Binder swaps against a bacterial ASCH domain-containing protein

The target is an ASCH domain-containing protein from bacteria.

Target sequence: MVFAKWLREGVRSGNIRCSVRIWVRPHVLVGGRYRMDEGEIEIDSIEPIGLPDITPELARESGFLGVIDLLKVAKHGKGEKIYLVRFHYVPPAARKG

Starting minibinder: MESIEERIENIREEIDILIWFIRRFERYIRENPGSGSRSLRRLLRMLREHLRVLLRELAELLQ

All structures here, and all verdicts on whether a swap helps or harms binding, are computed rather than measured.

Round 1. Does F21D, in the binder's first helix, improve predicted binding, or is it a liability?

Result: It is predicted to be a serious liability. F21 rests against target I22 and L71, whereas the aspartate variant cannot be placed reliably on the target. A short, charged side chain probably suits these nonpolar neighbours poorly.

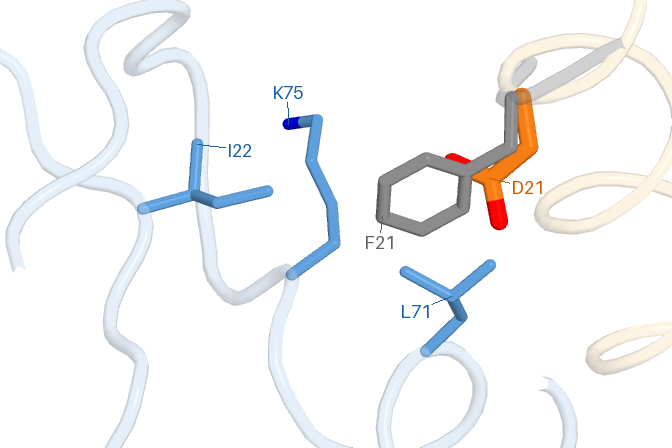
F21D laid onto the earlier pose, with the old side chain in gray, the new one in orange, and target I22, L71 and K75 in blue. Dashes in these pictures mark polar contacts in a single prediction; some don't hold up in repeat predictions, and the text doesn't count them.

Round 2. Would the first-helix variant E14Q be preferred over the running best, still the starting design, for engaging the target?

Result: No, the running best is predicted to bind better. E14 forms a salt bridge with target K72. Glutamine still touches that lysine and hydrogen bonds to it, so the missing negative charge is the likely cost.

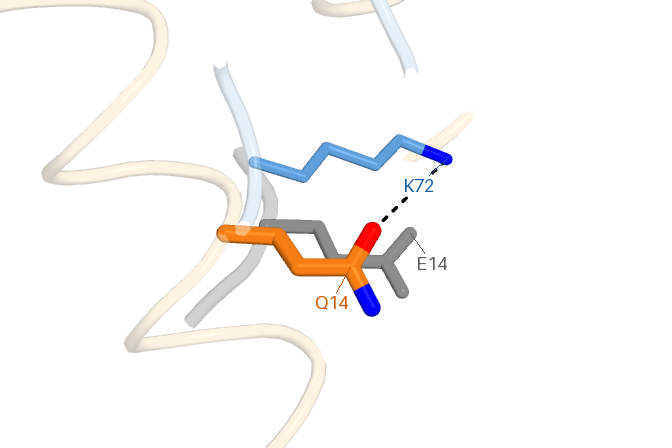
E14Q beside target K72.

Round 3. Is the F21H variant an improvement over the running best for binding the target?

Result: Yes, it is a predicted improvement, and F21H is carried forward. Histidine gives up the contact with target I22 but stays against target L71 and adds a hydrogen bond to its backbone. A ring with a polar nitrogen may suit this spot because it can do both jobs. Elsewhere, binder F25 gains contact with target L71, while binder R24 loses its salt bridge to target E80.

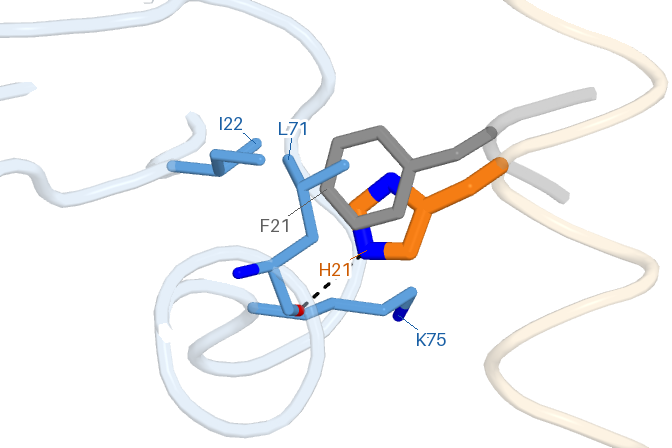
F21H with target I22, L71 and K75.

Round 4. Is the second-helix variant V53R worth synthesizing if the goal is tighter binding?

Result: No, it is expected to bind worse. Neither valine nor arginine keeps up any contact with the target here, so the contacts do not explain the decline.

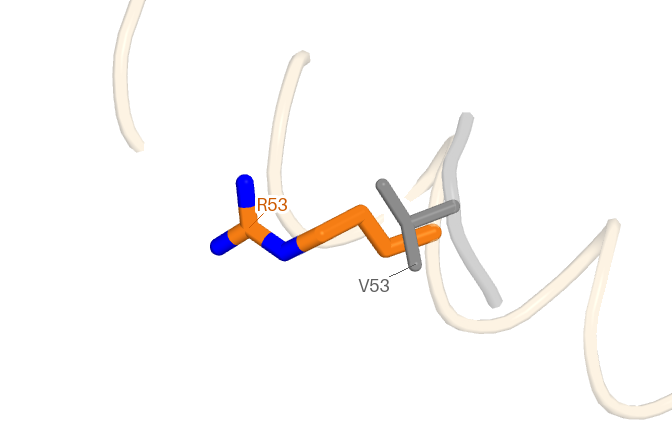
V53R, with no target residue near enough to draw.

Round 5. If R24Q in the first helix and L40M in the second were adopted, would they be worth keeping?

Result: No, predicted binding declines sharply. R24 hydrogen bonds to the backbone of target E80 and touches target E80 and I82, while binder L40 lies against target L51 and P52. The variant has no dependable bound arrangement. Glutamine may lack arginine's reach, but this round cannot separate the two swaps.

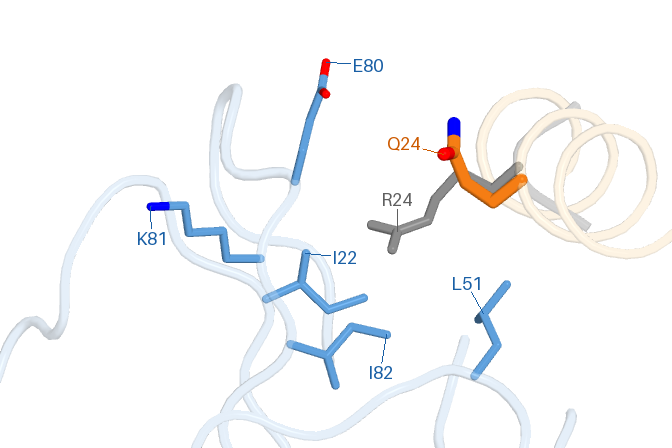
R24Q with target I22, L51, E80, K81 and I82.

Round 6. Does pairing I17W in the first helix with H50M in the second improve binding, or is it a liability?

Result: It is a major liability in the prediction. Beforehand, binder I17 grazes target L71 and K72, and binder H50 leans on target I68. Afterwards the binder's placement is uncertain. Tryptophan might crowd the interface, and methionine removes a polar ring, so either could contribute.

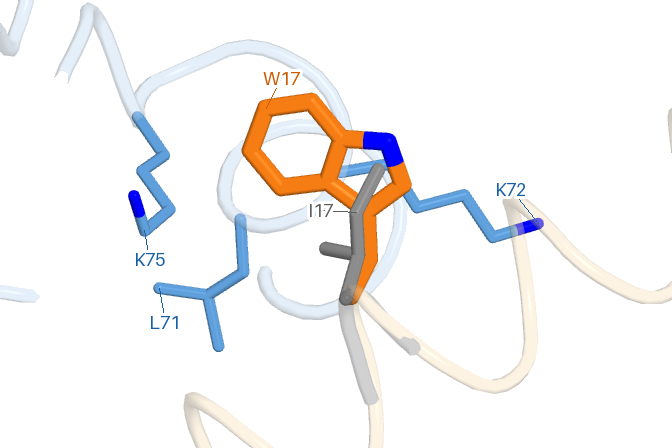
I17W laid onto the earlier pose, near target L71, K72 and K75.

Round 7. Would a variant with F25V in the first helix and S39Q in the second be preferred over the running best?

Result: Yes, it is predicted to bind better, and both swaps join the running best. The smaller valine keeps F25's contact with target L51 but lets go of target L71. Glutamine just reaches target P52, where serine had no lasting contact, and binder R24 now meets target L51. Less bulk at 25 or more reach at 39 could be helping, but neither is tested alone.

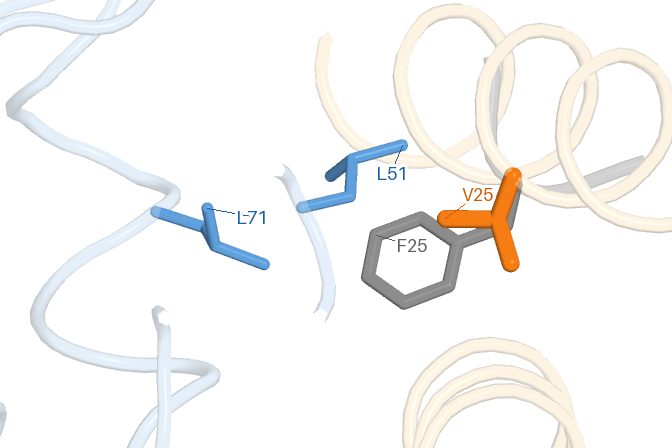
F25V with target L51 and L71.

Round 8. Is the variant with L43F and M46R, both in the second helix, an improvement over the running best?

Result: No, it is a large predicted step backward. L43 sits against target V67 and L71, and M46 against target I68, but no trustworthy complex emerges after the swaps. This nonpolar stretch of target helix may tolerate the larger ring poorly, or the new charge, or both.

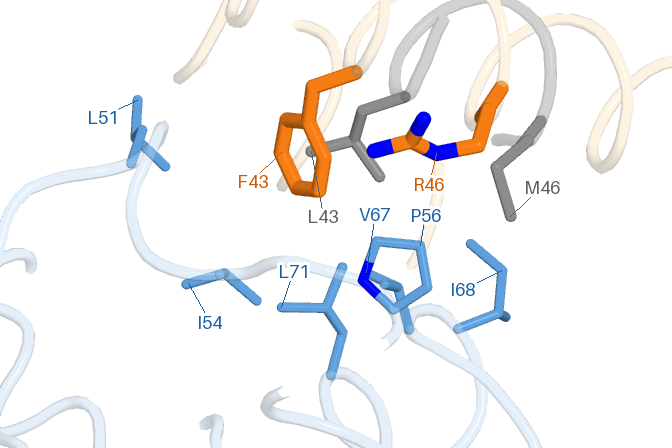
L43F and M46R with target L51, I54, P56, V67, I68 and L71.

Round 9. Is the H50E variant worth synthesizing for tighter binding?

Result: Yes, likely so, since predicted binding improves, and H50E is kept. Like histidine, glutamate touches target I68 and K72, but the hydrogen bond to K72 becomes a salt bridge. As in round 2, this lysine seems to prefer an acidic partner. Binder E14 also settles against target K72, while binder L43 loses touch with target V67.

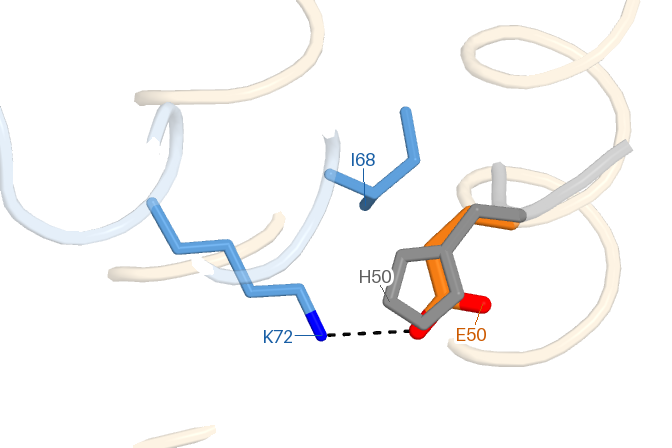
H50E with target I68 and K72.

Round 10. If the first-helix swaps L18D and W20Q were adopted, would they be worth keeping?

Result: No, computed binding falls steeply. L18 only brushes target I68 and K72, while W20 spreads across target I22, K75 and E80. The variant finds no convincing position on the target. Losing the broad tryptophan ring is a plausible cause, though the aspartate may also do harm.

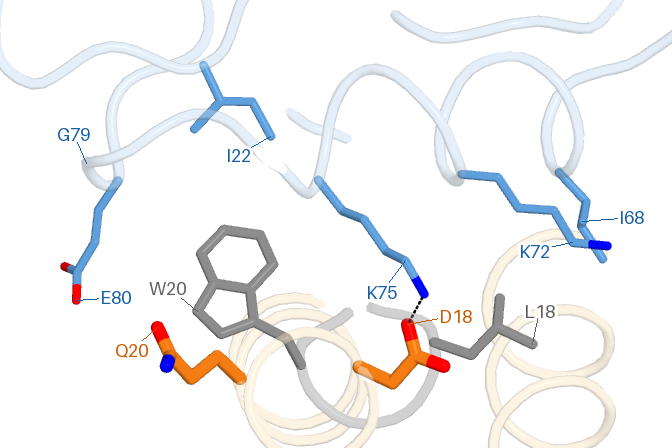
W20Q and L18D with target I22, I68, K72, K75, G79 and E80.

Round 11. Do L18E in the first helix and L54E in the second improve binding, or are they a liability?

Result: Together they are a severe predicted liability. L18 has only light contact with target I68 and K72, and binder L54 has no persistent target contact, yet the variant cannot be positioned with confidence. The contacts explain little. These leucines may help hold the binder's helices together, a job that charged side chains do badly.

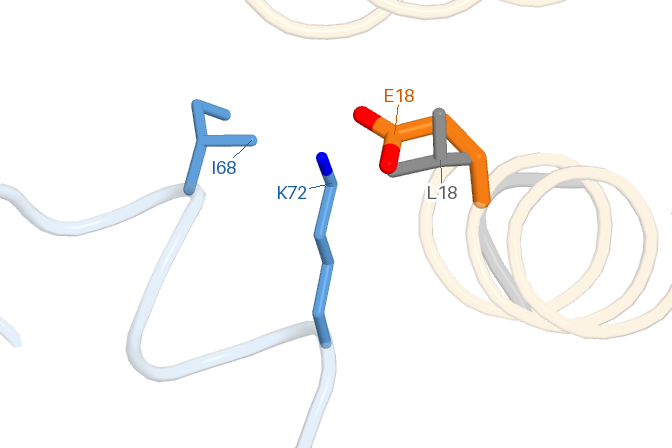
L18E laid onto the earlier pose, near target I68 and K72.

Round 12. Would L43F on its own be preferred over the running best for engaging the target?

Result: No, the running best is predicted to bind far better. Leucine touches target L71, whereas phenylalanine meets target V67 instead, and binder E50 no longer nestles against target K72. The ring appears to disturb the fit along the target helix. It could account for round 8, although that does not clear M46R.

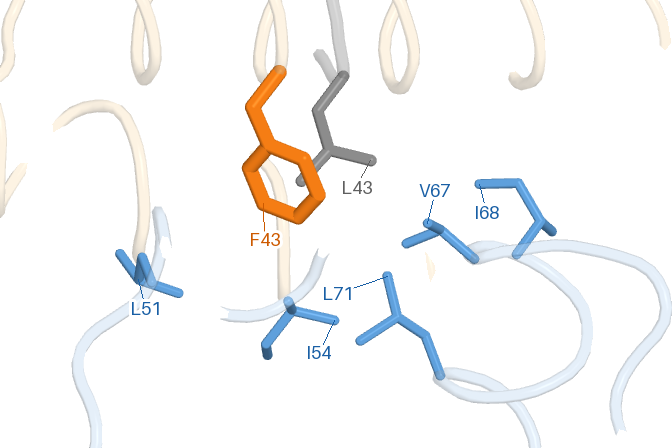
L43F with target L51, I54, V67, I68 and L71.

Round 13. Is the variant with L43I and L47R, both in the second helix, an improvement over the running best?

Result: No, predicted binding takes a long step backward. L43 contacts target L71 and L47 contacts target I68, and with both replaced the modelled complex is unreliable. Arginine probably fits this nonpolar surface badly, though isoleucine's different branching may matter too.

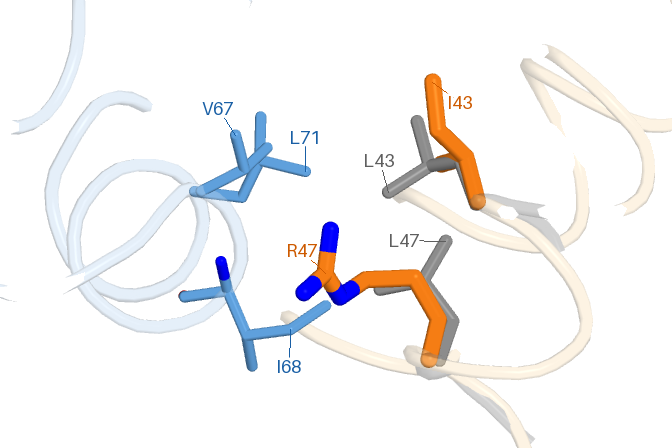
L43I and L47R laid onto the earlier pose, with target V67, I68 and L71.

Round 14. Is a variant with L18Y and Q39I worth synthesizing if the goal is tighter binding?

Result: No, it is expected to bind much worse. Tyrosine makes fuller contact with target I68 and K72 than leucine does. Q39, which by now hydrogen bonds to the backbone of target P52, gives way to an isoleucine that only skims it. Binder E14 and I17 also lose close contact with target K72, and binder V25 with target L51. Either the missing hydrogen bond or the added bulk could be responsible.

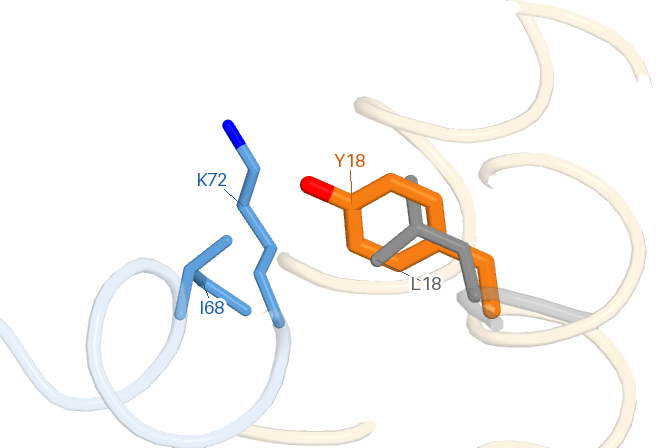
L18Y with target I68 and K72.

Round 15. If L18Y alone were adopted, would it be worth keeping?

Result: No, predicted binding drops heavily even with Q39 intact. Tyrosine again presses on target I68 and K72, which leucine only grazes, but binder E14, I17 and E50 all lose their snug fit against that lysine. The ring seems to gain its contact at its neighbours' expense.

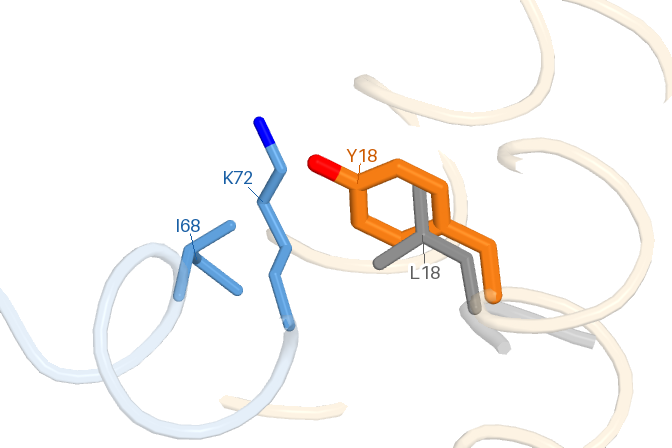
The single swap L18Y beside target I68 and K72.

Round 16. Do E2M, in a loop at the start of the binder, and L40M improve binding, or are they a liability?

Result: They improve predicted binding, and both are carried forward. Position 2 has no sustained target contact before or after. M40 keeps leucine's contact with target L51 but not with target P52, and binder V25 parts from target L51. The contacts do not explain the gain, and neither swap can claim it alone. L40M is tolerated here, which hints that R24Q was the trouble in round 5, though the surrounding sequence differs.

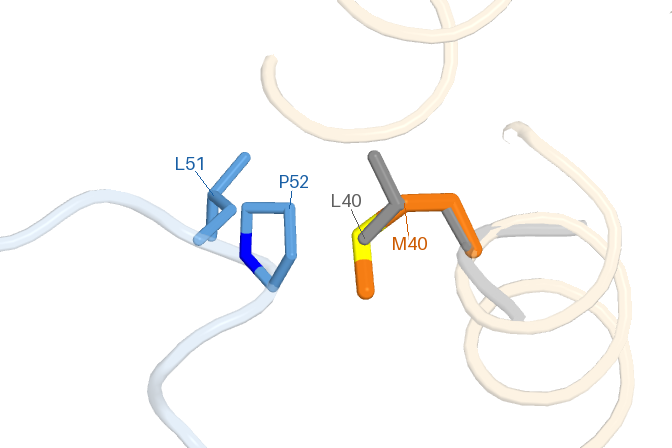
L40M with target L51 and P52.

Round 17. Would a variant with L47V and E50F be preferred over the running best?

Result: No, the running best binds far better in the prediction. Binder L47 and E50 both touch target I68, and E50 forms a salt bridge with target K72. The variant's position on the target is unresolved. Valine shortens a nonpolar side chain and phenylalanine removes the charge, and either could weaken the fit.

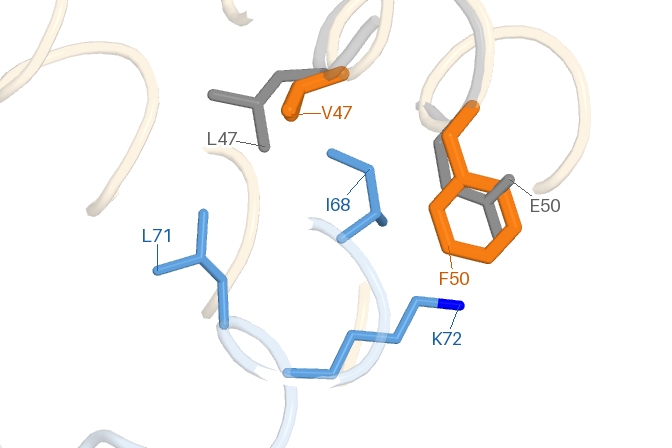
E50F and L47V laid onto the earlier pose, with target I68, L71 and K72.

The overall best is the design from round 16, carrying E2M, F21H, F25V, S39Q, L40M and H50E. It is predicted to bind far better than the starting design, and its interface is modelled with confidence.

Final sequence: MMSIEERIENIREEIDILIWHIRRVERYIRENPGSGSRQMRRLLRMLREELRVLLRELAELLQ

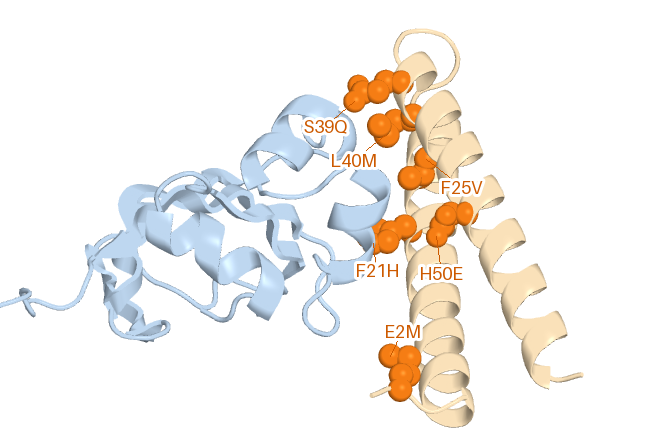
The whole final complex, with the target in pale blue, the binder in pale orange, and side chains that differ from the start as orange spheres.

The predictions favor acidic side chains at binder positions 14 and 50, where glutamates form salt bridges with target K72 while binder I17 rests against it. They also favor histidine at 21, hydrogen bonded to the backbone of target L71. Single swaps support all three choices.

Along target I68 and L71, the favored surface is nonpolar and moderate in size, supplied by binder L43, M46 and L47. Binder W20 lays a broad ring across target I22, K75 and E80, and binder R24 again forms a salt bridge with target E80 in the final model. Binder M40 meets target L51, while binder Y28 and Q39 meet target P52, the glutamine hydrogen bonding to its backbone. Apart from L43, these choices rest on paired swaps or modelled contacts alone, so they are less certain.

The predictions argue against aspartate at 21, glutamine at 14, arginine at 53, and aromatic bulk at 18 or 43. More tentatively, they discourage replacing W20 or R24 with glutamine and putting charges at 18, 46, 47 or 54. Above all, they favor a binder that fits closely along the target's nonpolar helix face and offers target K72 negative charge without crowding it.